Q: The target is a DUF6293 domain-containing protein from a Micrarchaeota archaeon.

Target sequence: MEFLFRKEPAKVLLFLKGRDSAYLSEIARETGTTYVYVTNYISVLEKKGMVSVESEGKKKMVKLTEKGKDISAHVEEIRRRVE

Starting nanobody, numbered sequentially: QVQLQESGGGLVQPGGSLRLSCAASGDFKILYDMGWYRQAPGHQRELVAVKNNGGYAHYTESVKGRFTISRDNARKMVYLQMNSLKPEDTAVYYCNAHVLLPGDPDDDLDDYWGQGTQVTVSS

All structures here are predictions, and binding outcomes come from scoring their interfaces, not from measurement.

What does N52F, in the binder's CDR2, do?

A: It is predicted to bind worse. Neither the Asn52 nor the Phe52 design docks reliably, so contacts cannot explain why. The starting design remains the template.

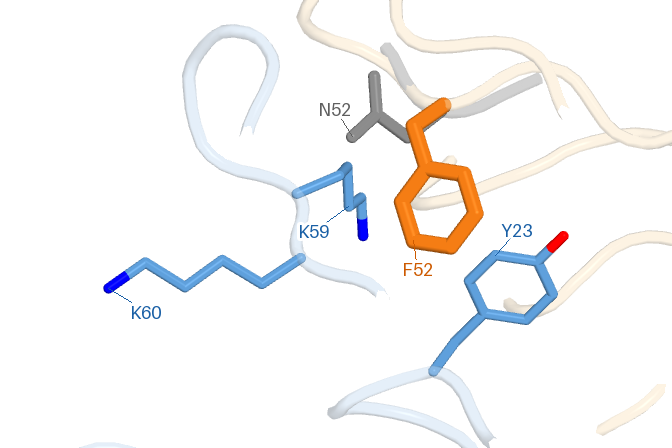
N52F near target Tyr23, Lys59 and Lys60, with the old binder overlaid on the new pose (old side chain gray, new orange, target blue). Each close-up shows one of several predicted models, with close polar atoms joined by dashes; the description keeps to bonds found in a majority of the models.

Q: What about N52S with D106T in CDR3?

A: The pair underperforms in silico. The pose is still uncertain, and the two effects cannot be separated.

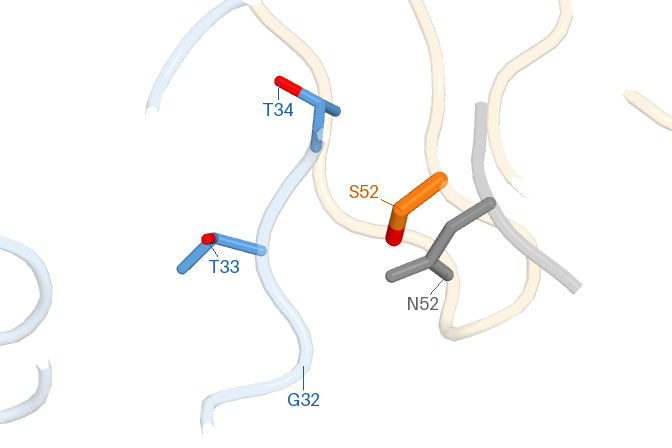
N52S beside target Gly32, Thr33 and Thr34.

Q: And Y56W in CDR2?

A: The modelled interface improves, and this becomes the template. A credible pose emerges, with Trp56 hydrogen-bonding to the target's Glu8 and resting against Glu8, Gly32, Thr33, Thr34 and Tyr37. The larger ring plausibly covers this patch better than tyrosine.

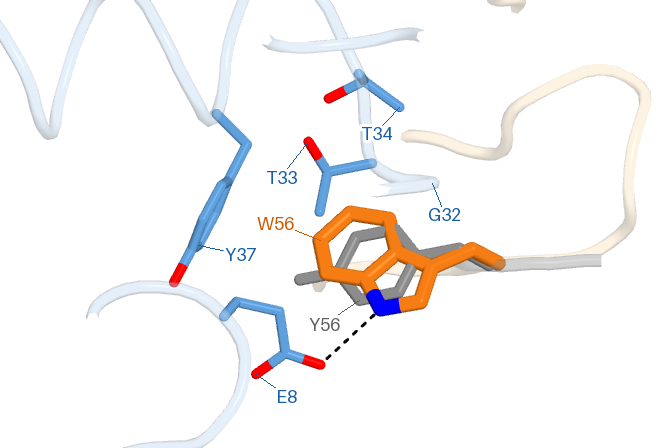
Y56W with target Glu8, Gly32, Thr33, Thr34 and Tyr37.

Q: How does D107T in CDR3 fare?

A: It is expected to be a weaker binder. Asp107 hydrogen-bonds to the target's Ser25 and forms a salt bridge with Arg29, though it lies near the like-charged Glu26. Thr107 touches Tyr23 and Glu26 and bonds to Ser25 through its backbone. Losing the salt bridge seems to outweigh relieving the repulsion.

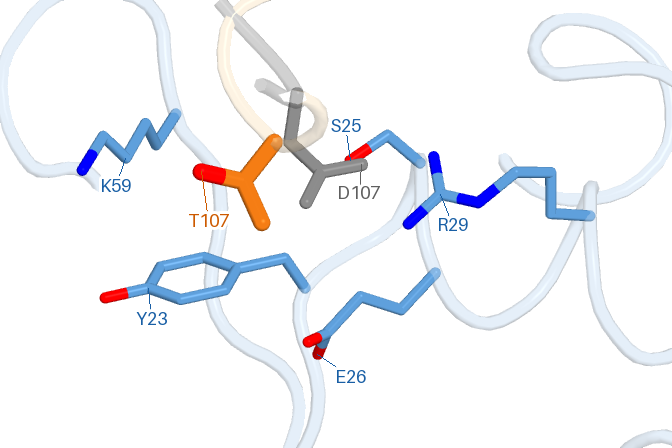
D107T with target Tyr23, Ser25, Glu26, Arg29 and Lys59.

Q: What happens with D33S in CDR1 plus N52R?

A: The modelled interface deteriorates sharply, leaving no dependable pose. In the template, Asp33 hydrogen-bonds to the target's backbone at Tyr35, and Asn52 does so at Gly32 and Thr33. Serine may be too short and arginine too bulky for these bonds, but either could be responsible.

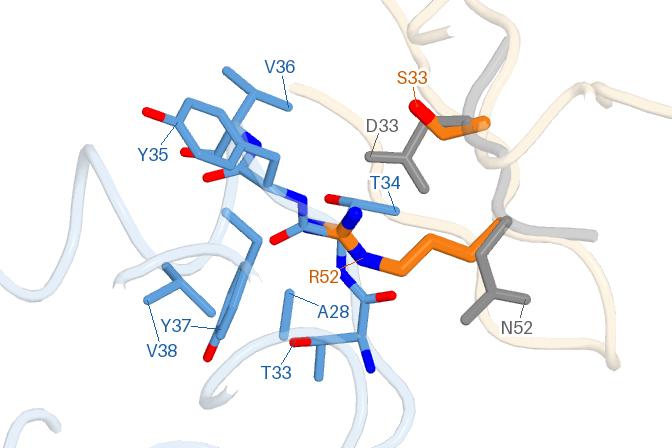
N52R and D33S overlaid on the earlier pose, near target Ala28 and Thr33 through Val38.

Q: Next is Y32E in CDR1 with W56R.

A: This variant is predicted to bind better, and both mutations enter the template. Binder Tyr32 only grazes the target's Arg29, whereas Glu32 forms a salt bridge with it. Arg56 trades tryptophan's broad contact for a salt bridge to Glu8. The binder's Asp33 also gains a hydrogen bond to the Val36 backbone. Complementary charge probably helps, though neither mutation is isolated.

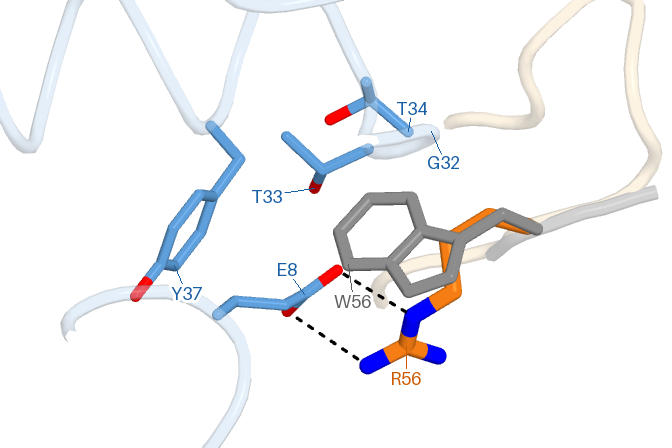
W56R with target Glu8, Gly32, Thr33, Thr34 and Tyr37.

Q: What if D33S is paired with R56Y?

A: It underperforms badly in silico, with no trustworthy placement. The pair removes Asp33, which bonds to the target's backbone at Tyr35 and Val36, and the bridge from Arg56 to Glu8. Both D33S variants lose their pose, but the starting design with Tyr56 also lacks one, so blame is uncertain.

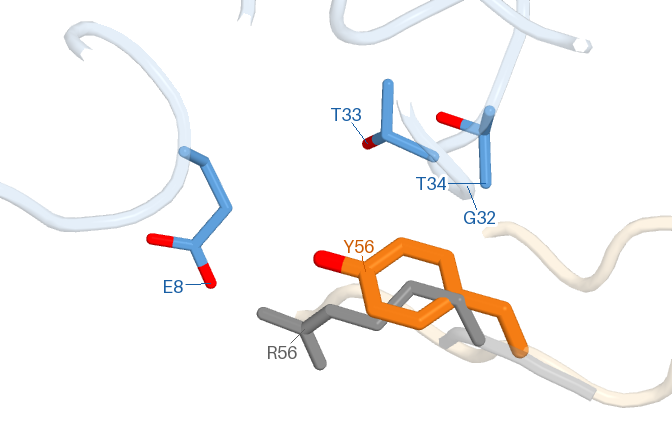
R56Y with target Glu8, Gly32, Thr33 and Thr34.

Q: How about H58Y in CDR2 with H98I in CDR3?

A: Together they are predicted to bind worse. His58 hydrogen-bonds to the target's Glu8 and Thr34, while Tyr58 touches both without those bonds. Ile98 keeps histidine's contact with Tyr35 and adds Val36, but binder Glu32 loses its bridge to Arg29. The added packing apparently cannot replace the polar interactions.

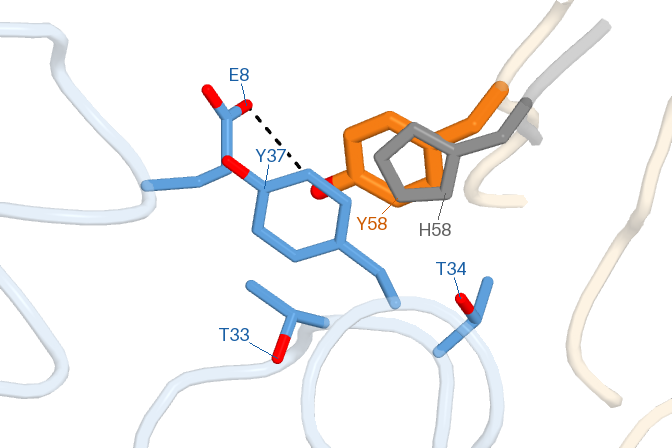
H58Y, from the double mutant, with target Glu8, Thr33, Thr34 and Tyr37.

Q: And H58Y alone?

A: It is expected to be a much weaker binder than the template. Tyr58 touches only the target's Tyr37, and both histidine hydrogen bonds disappear, along with the bridge from Glu32 to Arg29. The compact imidazole seems better placed to bond here. The comparison suggests H98I cushions the loss in the previous trial.

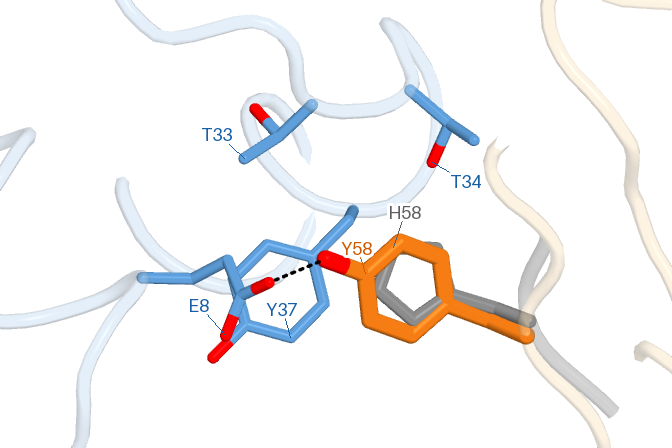
H58Y with target Glu8, Thr33, Thr34 and Tyr37.

Q: What comes of G54R in CDR2 and P102Y in CDR3?

A: The pair outperforms the template in silico and replaces it. Neither original residue touches the target consistently. Arg54 now hydrogen-bonds to the backbone of the target's Ala28 and Thr33, while Tyr102 just brushes Lys58. Arginine's reach and hydrogen-bond donors make it the likelier contributor, although neither mutation is tested alone.

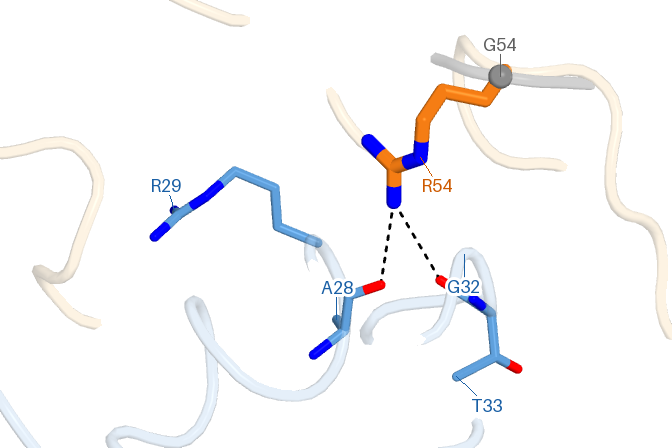
G54R with target Ala28, Arg29, Gly32 and Thr33.

Q: Does I30S in CDR1 matter?

A: The modelled interface deteriorates. Neither Ile30 nor Ser30 makes lasting contact with the target, so the contacts offer no explanation.

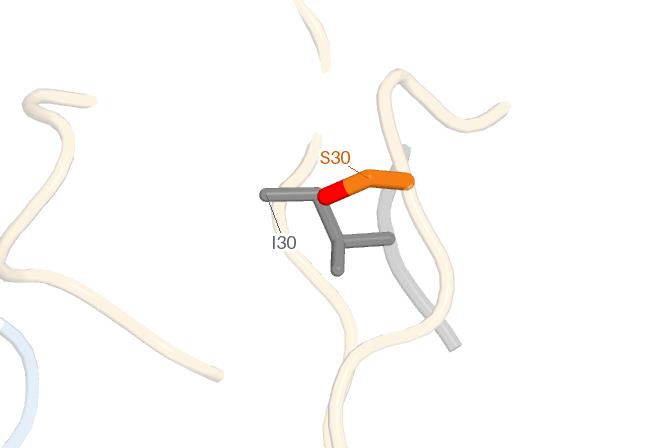
I30S, with no target residue close enough to draw.

Q: What does D106G do?

A: Predicted binding is essentially unchanged, and the template keeps Asp106. That aspartate touches the target's Tyr23 and Lys59 and bridges to Arg29, but sits near the negative Glu26. Glycine gives up all of this, while the backbones of Gly106 and Pro105 gain hydrogen bonds to Ser25. Gains and losses may cancel.

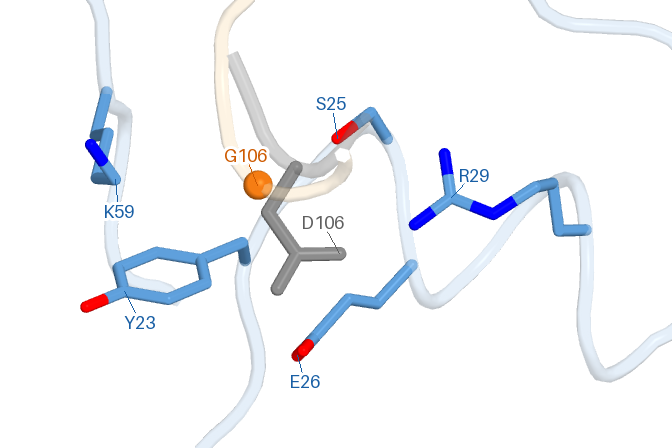
D106G with target Tyr23, Ser25, Glu26, Arg29 and Lys59.

Q: What about R54M with L109N in CDR3?

A: This variant is predicted to bind far worse. Met54 lies against the target's Gly32 but cannot supply arginine's hydrogen bonds. Leu109 nestles against Tyr35 and bonds to it through its own backbone, whereas Asn109 only skims Tyr35 and Ser25. Binder Asp33 also loses its bond to Val36. Either mutation could contribute.

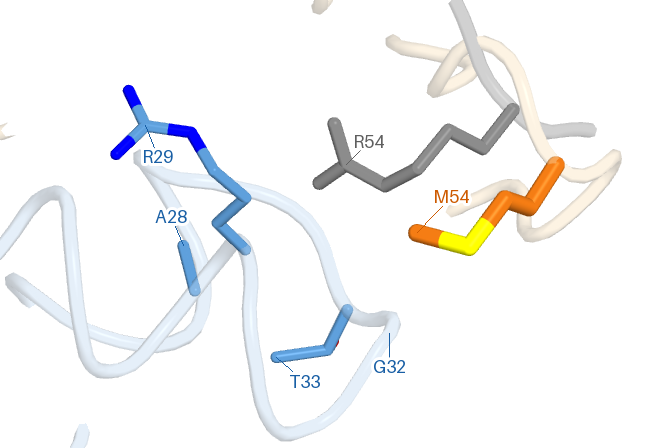
R54M with target Ala28, Arg29, Gly32 and Thr33.

Q: And D33W with L109Y?

A: The modelled interface deteriorates severely, and the binder has no convincing position. Both original residues contact the target's Tyr35. Two larger rings may crowd that spot, and tryptophan cannot accept backbone hydrogen bonds as Asp33 does.

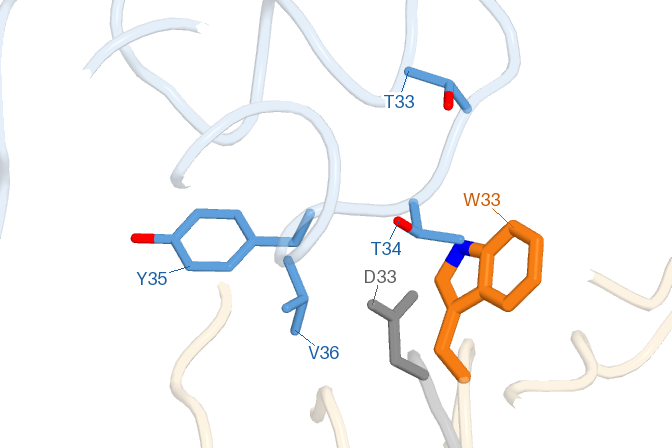
D33W with target Thr33, Thr34, Tyr35 and Val36.

Q: How do N52T and R54G fare together?

A: They underperform heavily in silico, and the pose becomes unreliable. Asn52 and Arg54 together bond to the target's backbone at Ala28, Gly32 and Thr33. Earlier templates dock with Gly54, which casts suspicion on N52T without isolating it.

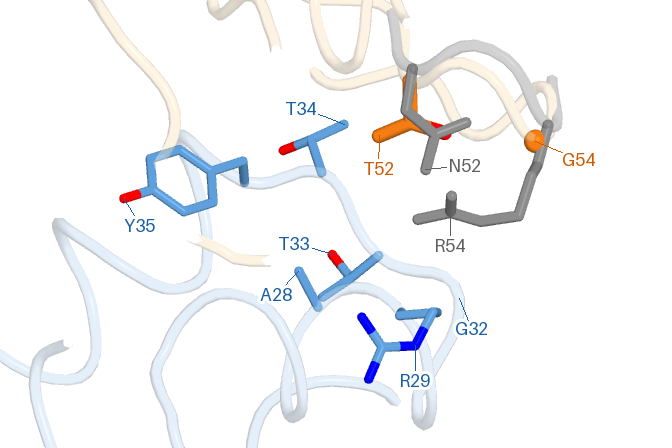
N52T and R54G overlaid on the earlier pose, near target Ala28, Arg29 and Gly32 through Tyr35.

Q: What about R54P with D108S in CDR3?

A: A much weaker binder is expected. Pro54 loses arginine's hold on the target. Asp108 lies along the target's Lys58, Lys59 and Lys60, with a backbone-to-backbone bond to Lys58 and both a salt bridge and a backbone-directed hydrogen bond to Lys60. Ser108 retains only contact with Lys59. This basic stretch probably favors an acid, though the two losses are entangled.

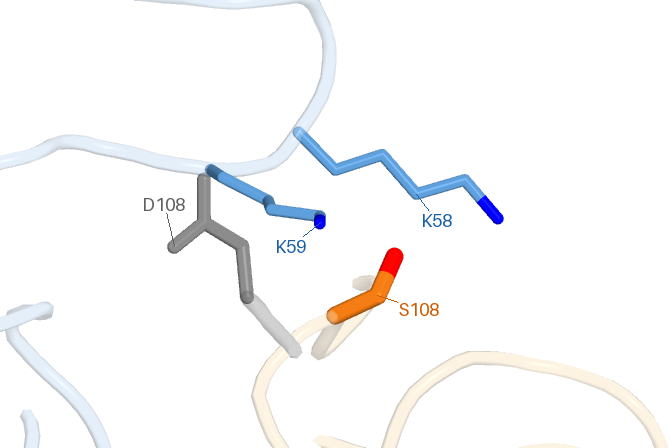
D108S near target Lys58 and Lys59, with the old binder overlaid on the new pose.

Q: And L109T by itself?

A: It is predicted to bind much worse. Thr109 loses leucine's packing and backbone bond with the target's Tyr35, merely grazing Arg29 and Lys58. Binder Asp33 and Val50 also lose contacts around Tyr35 and Val36, despite new bonds elsewhere to Arg29. Leucine's size and hydrophobic shape seem to steady this region, consistent with the results for the asparagine and tyrosine variants.

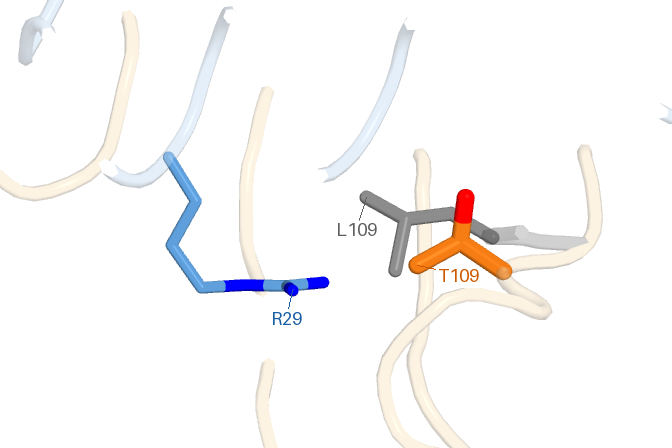
L109T near target Arg29, with the old binder overlaid on the new pose.

Q: Which design is best overall?

A: The template carrying Y32E, G54R, Y56R and P102Y. It has a confidently modelled interface and is predicted to bind far better than the start.

Final sequence: QVQLQESGGGLVQPGGSLRLSCAASGDFKILEDMGWYRQAPGHQRELVAVKNNRGRAHYTESVKGRFTISRDNARKMVYLQMNSLKPEDTAVYYCNAHVLLYGDPDDDLDDYWGQGTQVTVSS

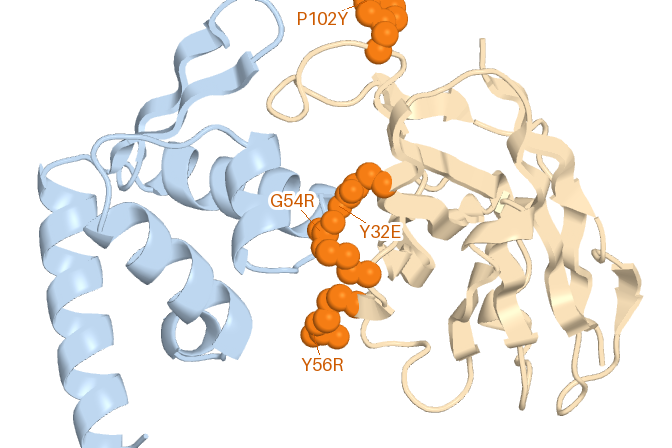
The final complex, with the target pale blue, the binder pale orange and side chains that differ from the start as orange spheres.

Q: What does this target want from a binder?

A: The predictions favor hydrogen bonds to its backbone around Ala28 and Gly32 through Val36, supplied by the binder's short, polar Asp33 and Asn52 and long Arg54. Near the target's Glu8 they favor positive Arg56 and hydrogen-bonding His58. Leu109 and His98 cover the target's Tyr35, while Val50 sits against Thr34 and Val36.

They also favor an acidic CDR3, with Asp104 and Asp107 pairing with the target's Lys59, and Asp108 with Lys60. Asp106 reaches Arg29 but, lying near Glu26, can give way to glycine.

The clearest changes to avoid, each tested alone, are tyrosine at binder position 58, threonine at 107 or 109, phenylalanine at 52 and serine at 30. The predictions also discourage replacing Asp33, Arg54 or Asp108, though that evidence comes only from paired mutations.